Researcher: The site has an arginine on a loop, near a group of aromatic and other hydrophobic side chains. Its owner, our target, is an NPCBM/NEW2 domain-containing protein from Streptomyces, possibly just one domain of it.

Target sequence: MEDNDPWNYETGKARINAEDHLRTLLGNKGEASATWQLDRKYASFVTRLGVTDESATGDSVVFTIKVDDQPPREITMGPGQAPESVTVDLTGAFRVIFRVENARIGQTLGIGAWIDPVLTK

Starting minibinder, 66 residues: QPFLLQPLVTVNGRQFYAIFQSKGNVYVAYGDKDIPLDDFLSKTPEELGISKEEYEEVRKAIEEDL

Folding the sequences together gives this model.
């Protein structure tokens, strides 16, 4: 995973549905994206998704997972919602894109988080 | 910088991960600690706060997976 292209993610501890999570990717600027080059070396991606409690009056966010040229998978999450677990099959995949953005145009109040994002061989 | 986790090994209920950052840095993670890979390999189990068994299993996983 040497040729990655991150955009606008911050990282760190986040409080989500009243629980602290130590290692998260955070979409603090309304939109964030990261591309990871997999080179067919991985079998799965597993993460939890959430909206930080700092977003208490904020909008929902949309998480997008795009594997190579497959149709993107979209998940919408709102504040106060318990984290949702996601598992994605990556067998044979060359690339995955992780994107988060606010569900309403022009809003930056929702801060989405990828909680413990894991690649497994 | 953005990161991803990769499982290394679980020893007696304690989970160890590698952390891959987007710029190529690698850490060994356990509990609330993120230890640079080179530091993990150069320090003693006592310095890292882990048992000798944990250290040996993690080194084995590093050789196999990294």
């Amino acid at each position: 995973m040497e040729d990655n292209d991150p955009w606008n993610y911050e990282t760190g501890k986040a409080r989500i549905n009243a629980e602290d999570h130590l290692r998260t990717l955070l979409g603090n600027k309304g939109e964030a994206s990261a591309t990871w080059q997999l080179d067919r070396k991985y079998a799965s991606f597993v993460t939890r998704l959430g909206v930080t409690d700092e977003s208490a009056t904020g909008d929902s966010v949309v998480f997008t997972i795009k594997v190579d040229d497959q149709p993107p998978r979209e998940i919408t999450m709102g504040p106060g919602q318990a984290p949702e677990s996601v598992t994605v099959d990556l067998t044979g995949a060359f690339r995955v894109i992780f994107r988060v953005e606010n569900a309403r145009i022009g809003q930056t109040l929702g801060i989405g988080a990828w909680i413990d994002p894991v690649l497994t061989k | 910088q953005p990161f991803l986790l990769q499982p290394l090994v679980t020893v007696n209920g304690r989970q160890f991960y590698a952390i891959f950052q987007s710029k190529g840095n690698v850490y060994v993670a356990y509990g609330d600690k993120d230890i640079p890979l080179d530091d993990f390999l150069s320090k003693t189990p006592e310095e890292l706060g882990i048992s000798k068994e944990e250290y040996e299993e993690v080194r084995k996983a590093i050789e196999e997976d990294l």

How do the two meet?

Modeller: Every structure and outcome here is a computed prediction, with no experimental measurement behind it. The binder's first strand pairs with the target, Leu5 making backbone hydrogen bonds to target Pro117 and Leu119. Binder Phe3 rests against target Thr11, Arg23, Thr24, Leu25 and Pro117, and binder Leu4 against Trp36, Phe98, Pro117 and Leu119. That Arg23 also makes backbone hydrogen bonds with binder Gly31 and Lys33, and a salt bridge with Asp34.

Researcher: What does Q6E/K23N/Y30F/D32E do?

Modeller: The modelled interaction gets stronger, making this the best design so far. On the first strand, Gln6 only grazes the target, whereas Glu6 leans on target Tyr42 and hydrogen-bonds to it. In a loop, the longer Glu32 settles against target Leu22. Binder position 23 stays clear of the target, and position 30 remains marginal. No single change can take the credit.

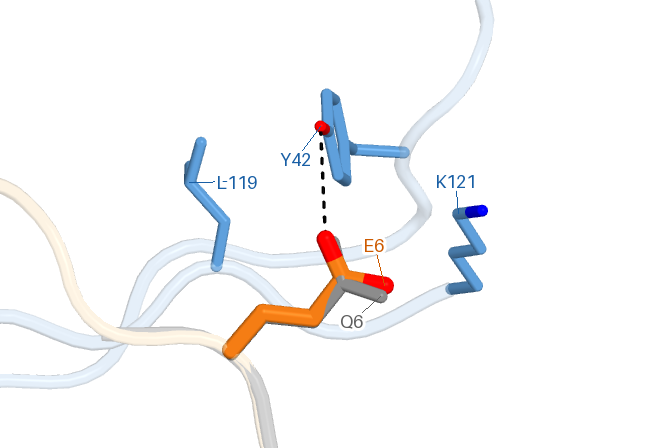
Q6E near target Tyr42, Leu119 and Lys121, with the old side chain gray, the new one orange and target residues blue. Dashes in these pictures mark polar contacts in a single prediction; the text goes by what most predictions agree on, which may be fewer bonds.

Researcher: And F20L, on the second strand?

Modeller: Predicted affinity rises, and the change is kept. Phe20 only brushes target Trp36, while Leu20 lies against target Met1. A smaller, branched side chain may fit this edge better.

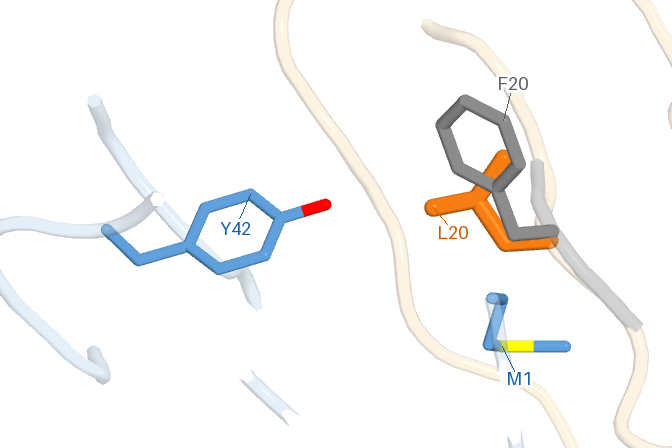
F20L with target Met1 and Tyr42.

Researcher: What about E6D?

Modeller: It is expected to be a weaker binder, so Glu6 stays. In this comparison Glu6 hydrogen-bonds to target Tyr42 and forms a salt bridge with Lys121. Aspartate has the same charge but makes neither bond, probably because it is one carbon shorter.

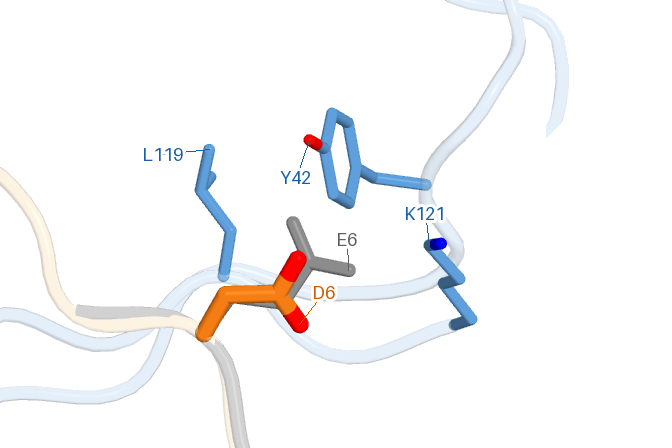
E6D with target Tyr42, Leu119 and Lys121.

Researcher: How does F3Y/F30W/E32V/D34T fare?

Modeller: The modelled interaction gets much weaker, and the variant is dropped. Tyr3 keeps target Thr11 and Leu25 but loses Arg23, Thr24 and Pro117. Trp30, Val32 and Thr34 have no lasting contact, so the Leu22 packing and the Arg23 salt bridge disappear. Binder Pro2 and Ser22 gain contacts with target Ala34 and Trp36, evidently too little to compensate. The blame cannot be divided among the changes.

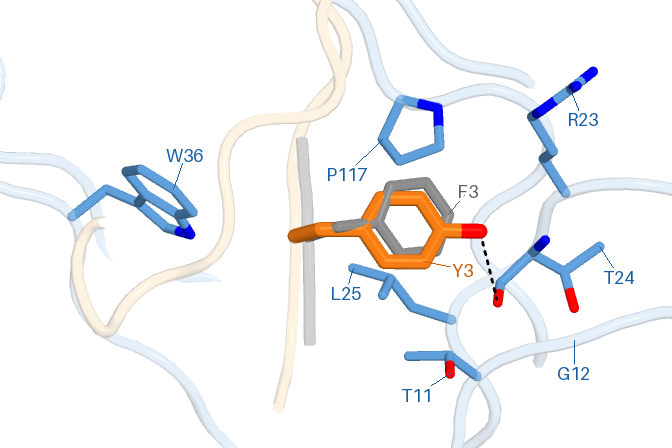
F3Y with target residues including Thr11, Arg23, Thr24, Leu25 and Pro117.

Researcher: What happens with G31S, in the loop?

Modeller: It is predicted to be harmful, so Gly31 stays. The backbone hydrogen bond to target Arg23 is lost, although binder Pro7 gains contact with target Thr120. Glycine allows backbone angles that other residues resist, and this loop may need them.

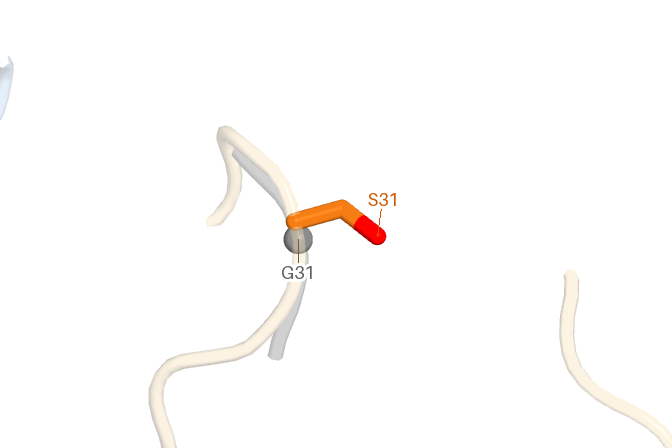
G31S, with no target residue near enough to be drawn.

Researcher: And D65E, in the second helix?

Modeller: Predicted affinity is essentially unchanged, and Asp65 stays. Glu65 turns a fleeting contact with target Lys121 into a salt bridge and a backbone hydrogen bond. These bring no evident gain, perhaps because water competes well for charges at the end of a chain.

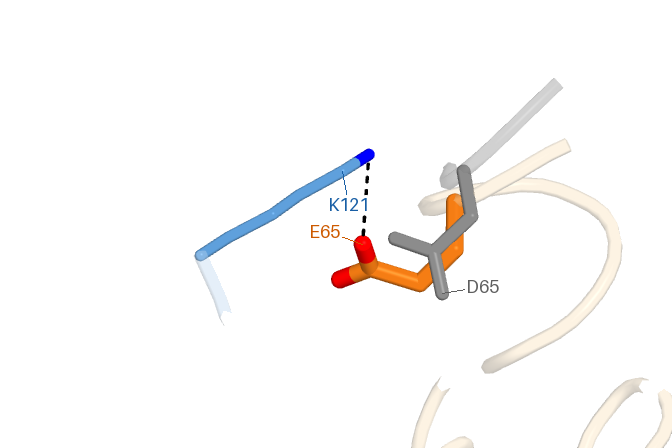
D65E with target Lys121.

Researcher: What about I19L, on the second strand?

Modeller: That is predicted to be harmless, but offers no advantage and is not kept. Both of these similarly sized hydrophobic side chains only skim target Arg23.

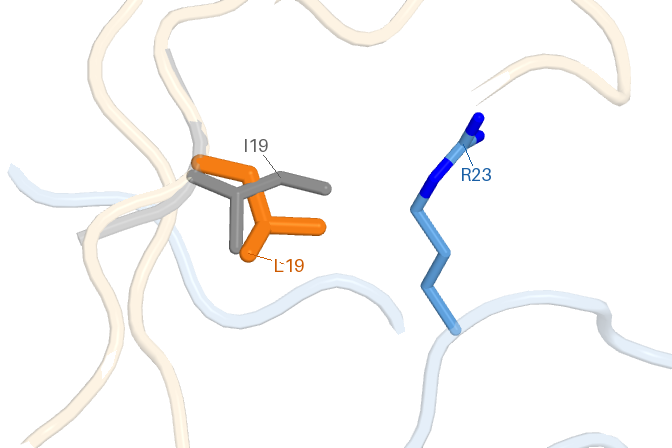
I19L with target Arg23.

Researcher: What does E6Q do alone?

Modeller: The modelled interaction holds about level, and Glu6 remains. Gln6 gives up the salt bridge with target Lys121 but keeps the hydrogen bond to Tyr42. Set beside aspartate, this suggests that reach matters more than charge. It also argues against crediting Q6E alone for the first variant's gain.

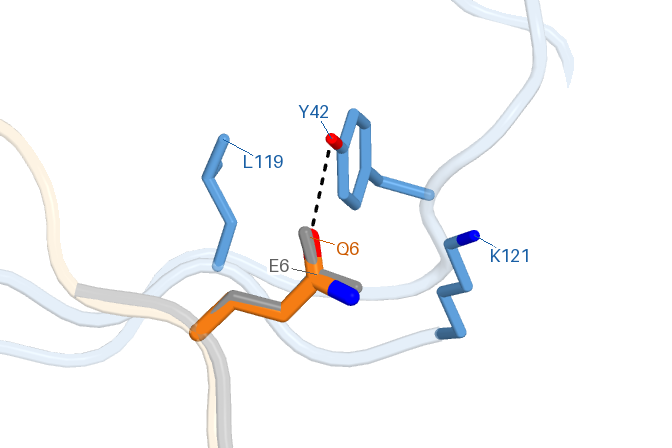
E6Q with target Tyr42, Leu119 and Lys121.

Researcher: How about P2L/L4R/E6Q/P7Q?

Modeller: This variant is expected to be a much weaker binder and is set aside. Arg4 keeps target Trp36 and Leu119, touches Met1 and hydrogen-bonds to Tyr42, but loses Phe98 and Pro117. Leu2 gains packing, including against target Tyr9 and Leu25. Gln7 trades contact with target Val118 for a backbone bond to Leu119, and Gln6 still bonds to Tyr42. A charge in a hydrophobic pocket is a plausible culprit, but only E6Q has been isolated, and it looks neutral.

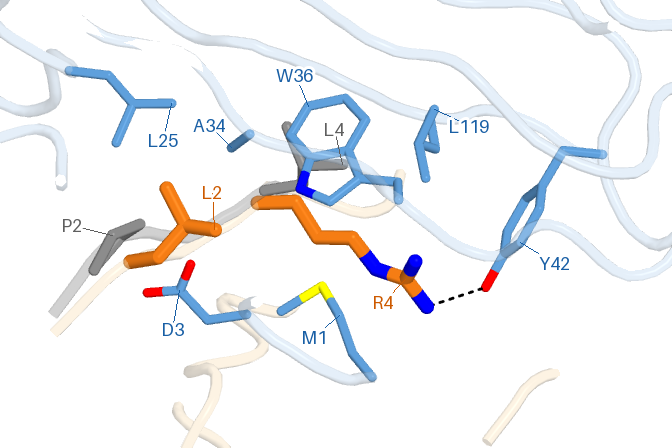
L4R and P2L with target residues including Leu25, Trp36, Tyr42 and Leu119.

Researcher: And L4M?

Modeller: Predicted affinity rises, so this becomes the best design so far. Met4 keeps the leucine's contacts with target Trp36, Phe98, Pro117 and Leu119, and also reaches Phe45. Its longer, flexible side chain probably fills the pocket better, and sulfur sits well against aromatic rings.

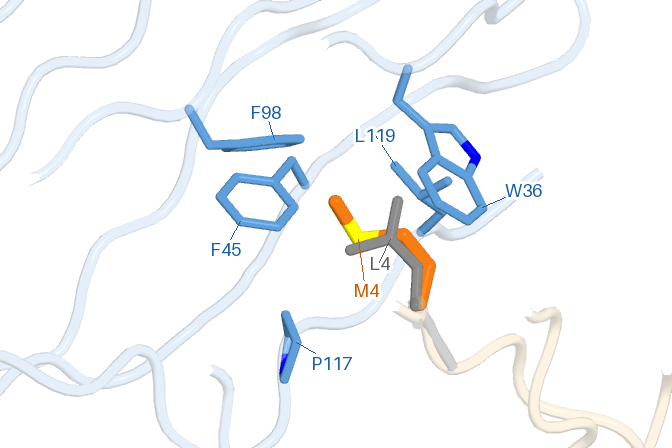
L4M with target Trp36, Phe45, Phe98, Pro117 and Leu119.

Researcher: What does E32D do?

Modeller: Predicted affinity hardly moves, and Glu32 is retained. The shorter Asp32 only grazes target Leu22 and Arg23, so the glutamate's packing against Leu22 seems dispensable.

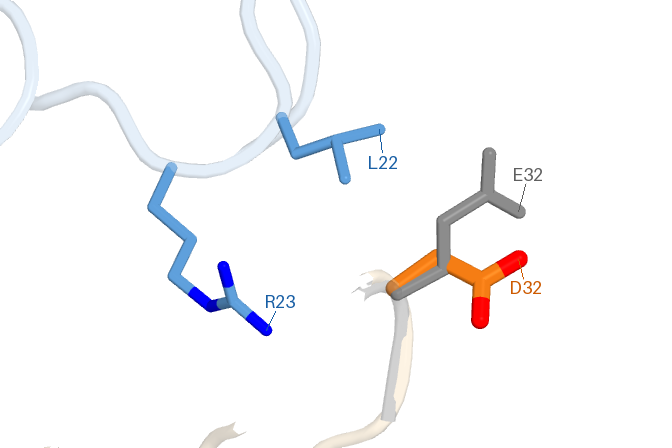
E32D with target Leu22 and Arg23.

Researcher: And A29N, on the third strand?

Modeller: The modelled interaction gets weaker, so Ala29 stays. Either side chain has only a glancing contact with target Arg23, but with Asn29, binder Lys33 loses its backbone hydrogen bond to that arginine. The extra bulk may disturb their arrangement.

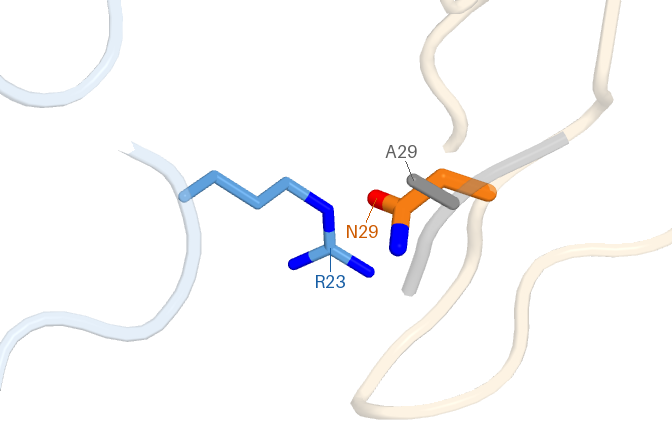
A29N with target Arg23.

Researcher: What about E6P?

Modeller: It is predicted to be very harmful and is dropped. The binder can no longer be placed reliably, so any explanation is inference. Proline cannot hydrogen-bond to target Tyr42 as Glu6 does. It also lacks a backbone NH and could distort the strand right beside Leu5.

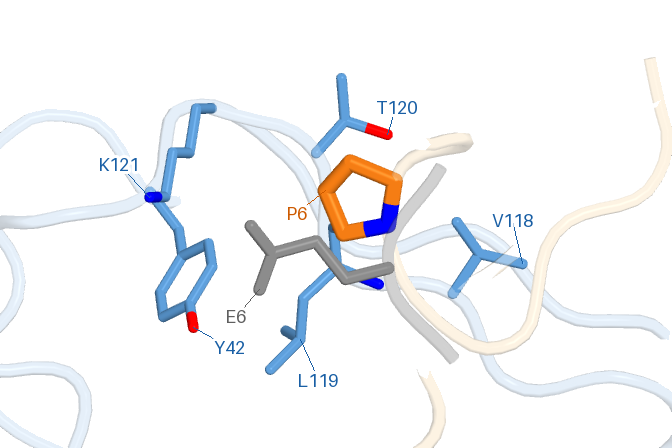
E6P laid onto the earlier design's pose, with target Tyr42, Val118, Leu119, Thr120 and Lys121.

Researcher: How does F3L/E6K/Q21N/G31A fare?

Modeller: Predicted affinity falls sharply, and none of these changes is kept. The binding arrangement is too uncertain to read new contacts. The variant removes Phe3's ring, puts a positive charge near target Lys121 and replaces the glycine that bonds to Arg23. It also shortens Gln21, which only brushes target Trp36. Any of these could contribute.

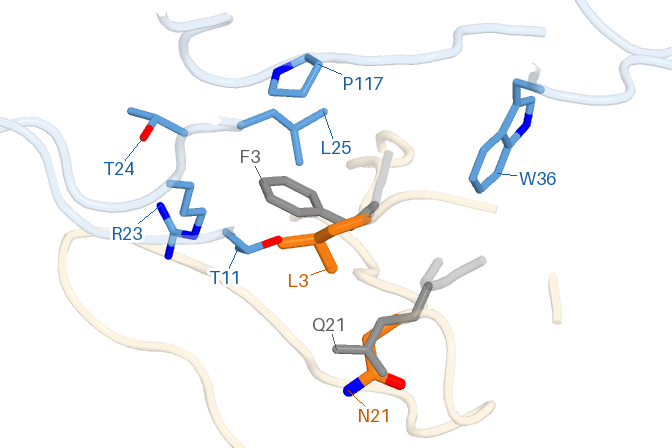
F3L and Q21N with target Thr11, Arg23, Thr24, Leu25, Trp36 and Pro117.

Researcher: And A29Y?

Modeller: The modelled interaction gets far weaker, and Ala29 remains. Tyr29 presses against target Arg23, but binder Gly31 and Lys33 lose their backbone bonds to it, and Glu32 leaves target Leu22. A new salt bridge from binder Asp65 to target Lys121 does not make up for this. Together with asparagine, this suggests that larger side chains here crowd the arginine away from the backbone.

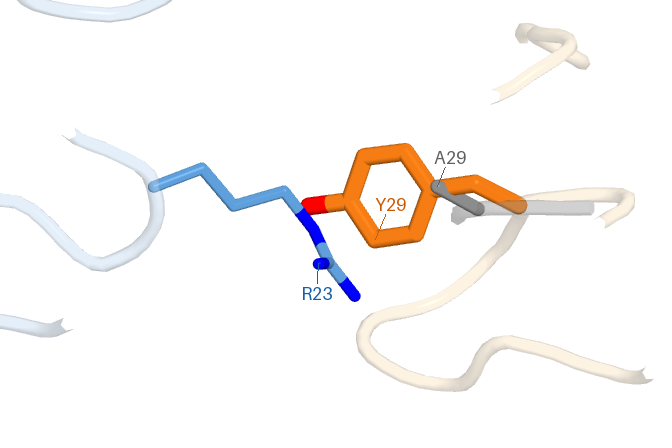
A29Y with target Arg23.

Researcher: What does L5M do, on the first strand?

Modeller: It is expected to bind about as well, and Leu5 stays. Met5 keeps the backbone bonds to target Pro117 and Leu119 and the contacts with Asp116 and Val118, adding packing against Arg23 and Pro117. The shared backbone pairing may matter more than the extra packing.

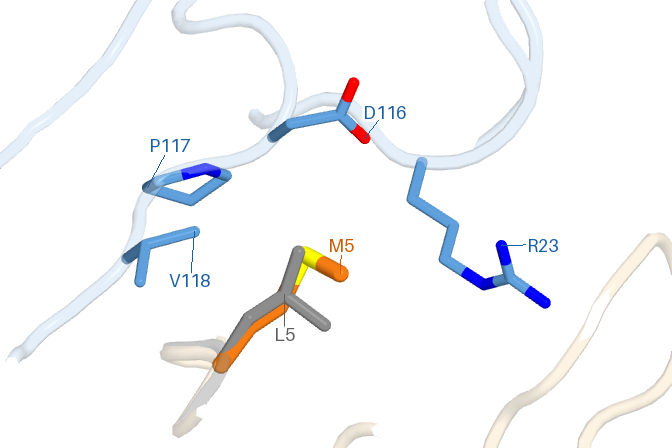
L5M with target Arg23, Asp116, Pro117 and Val118.

Researcher: Which design is best overall?

Modeller: The one carrying L4M/Q6E/F20L/K23N/Y30F/D32E. It is expected to be a far stronger binder than the start, and its interface is predicted with confidence.

Final sequence: QPFMLEPLVTVNGRQFYAILQSNGNVYVAFGEKDIPLDDFLSKTPEELGISKEEYEEVRKAIEEDL

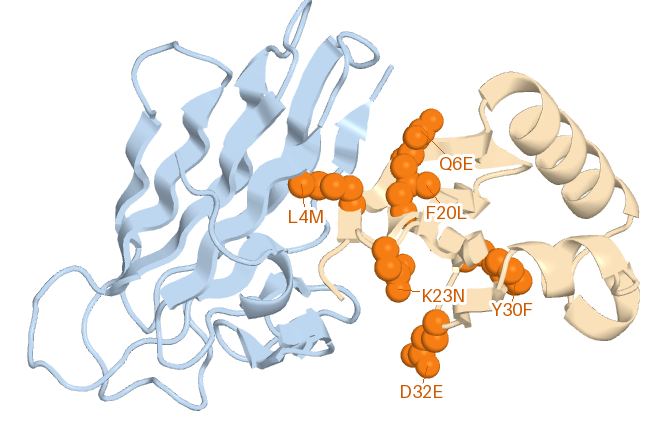
The final complex, with the target pale blue, the binder pale orange and side chains that differ from the start as orange spheres.

Researcher: So what does this target want from a binder?

Modeller: The predictions favor a strand paired with target Pro117 and Leu119 through binder position 5, where leucine or methionine serves. Position 4 wants a long, flexible hydrophobic side chain, with methionine reaching target Phe45 in the aromatic pocket. Position 6 wants glutamate or glutamine, long enough to bond to target Tyr42. Leucine is preferred to phenylalanine at 20.

Around target Arg23, they favor a small Ala29, Gly31 and intact backbone bonds from positions 31 and 33. Phe3 and Asp34 look worth keeping, though neither is changed alone. Avoid aspartate or proline at 6, bulk at 29, serine at 31 and probably a charge at 4. Extra contacts at the rim, such as a salt bridge to target Lys121, bring little predicted benefit.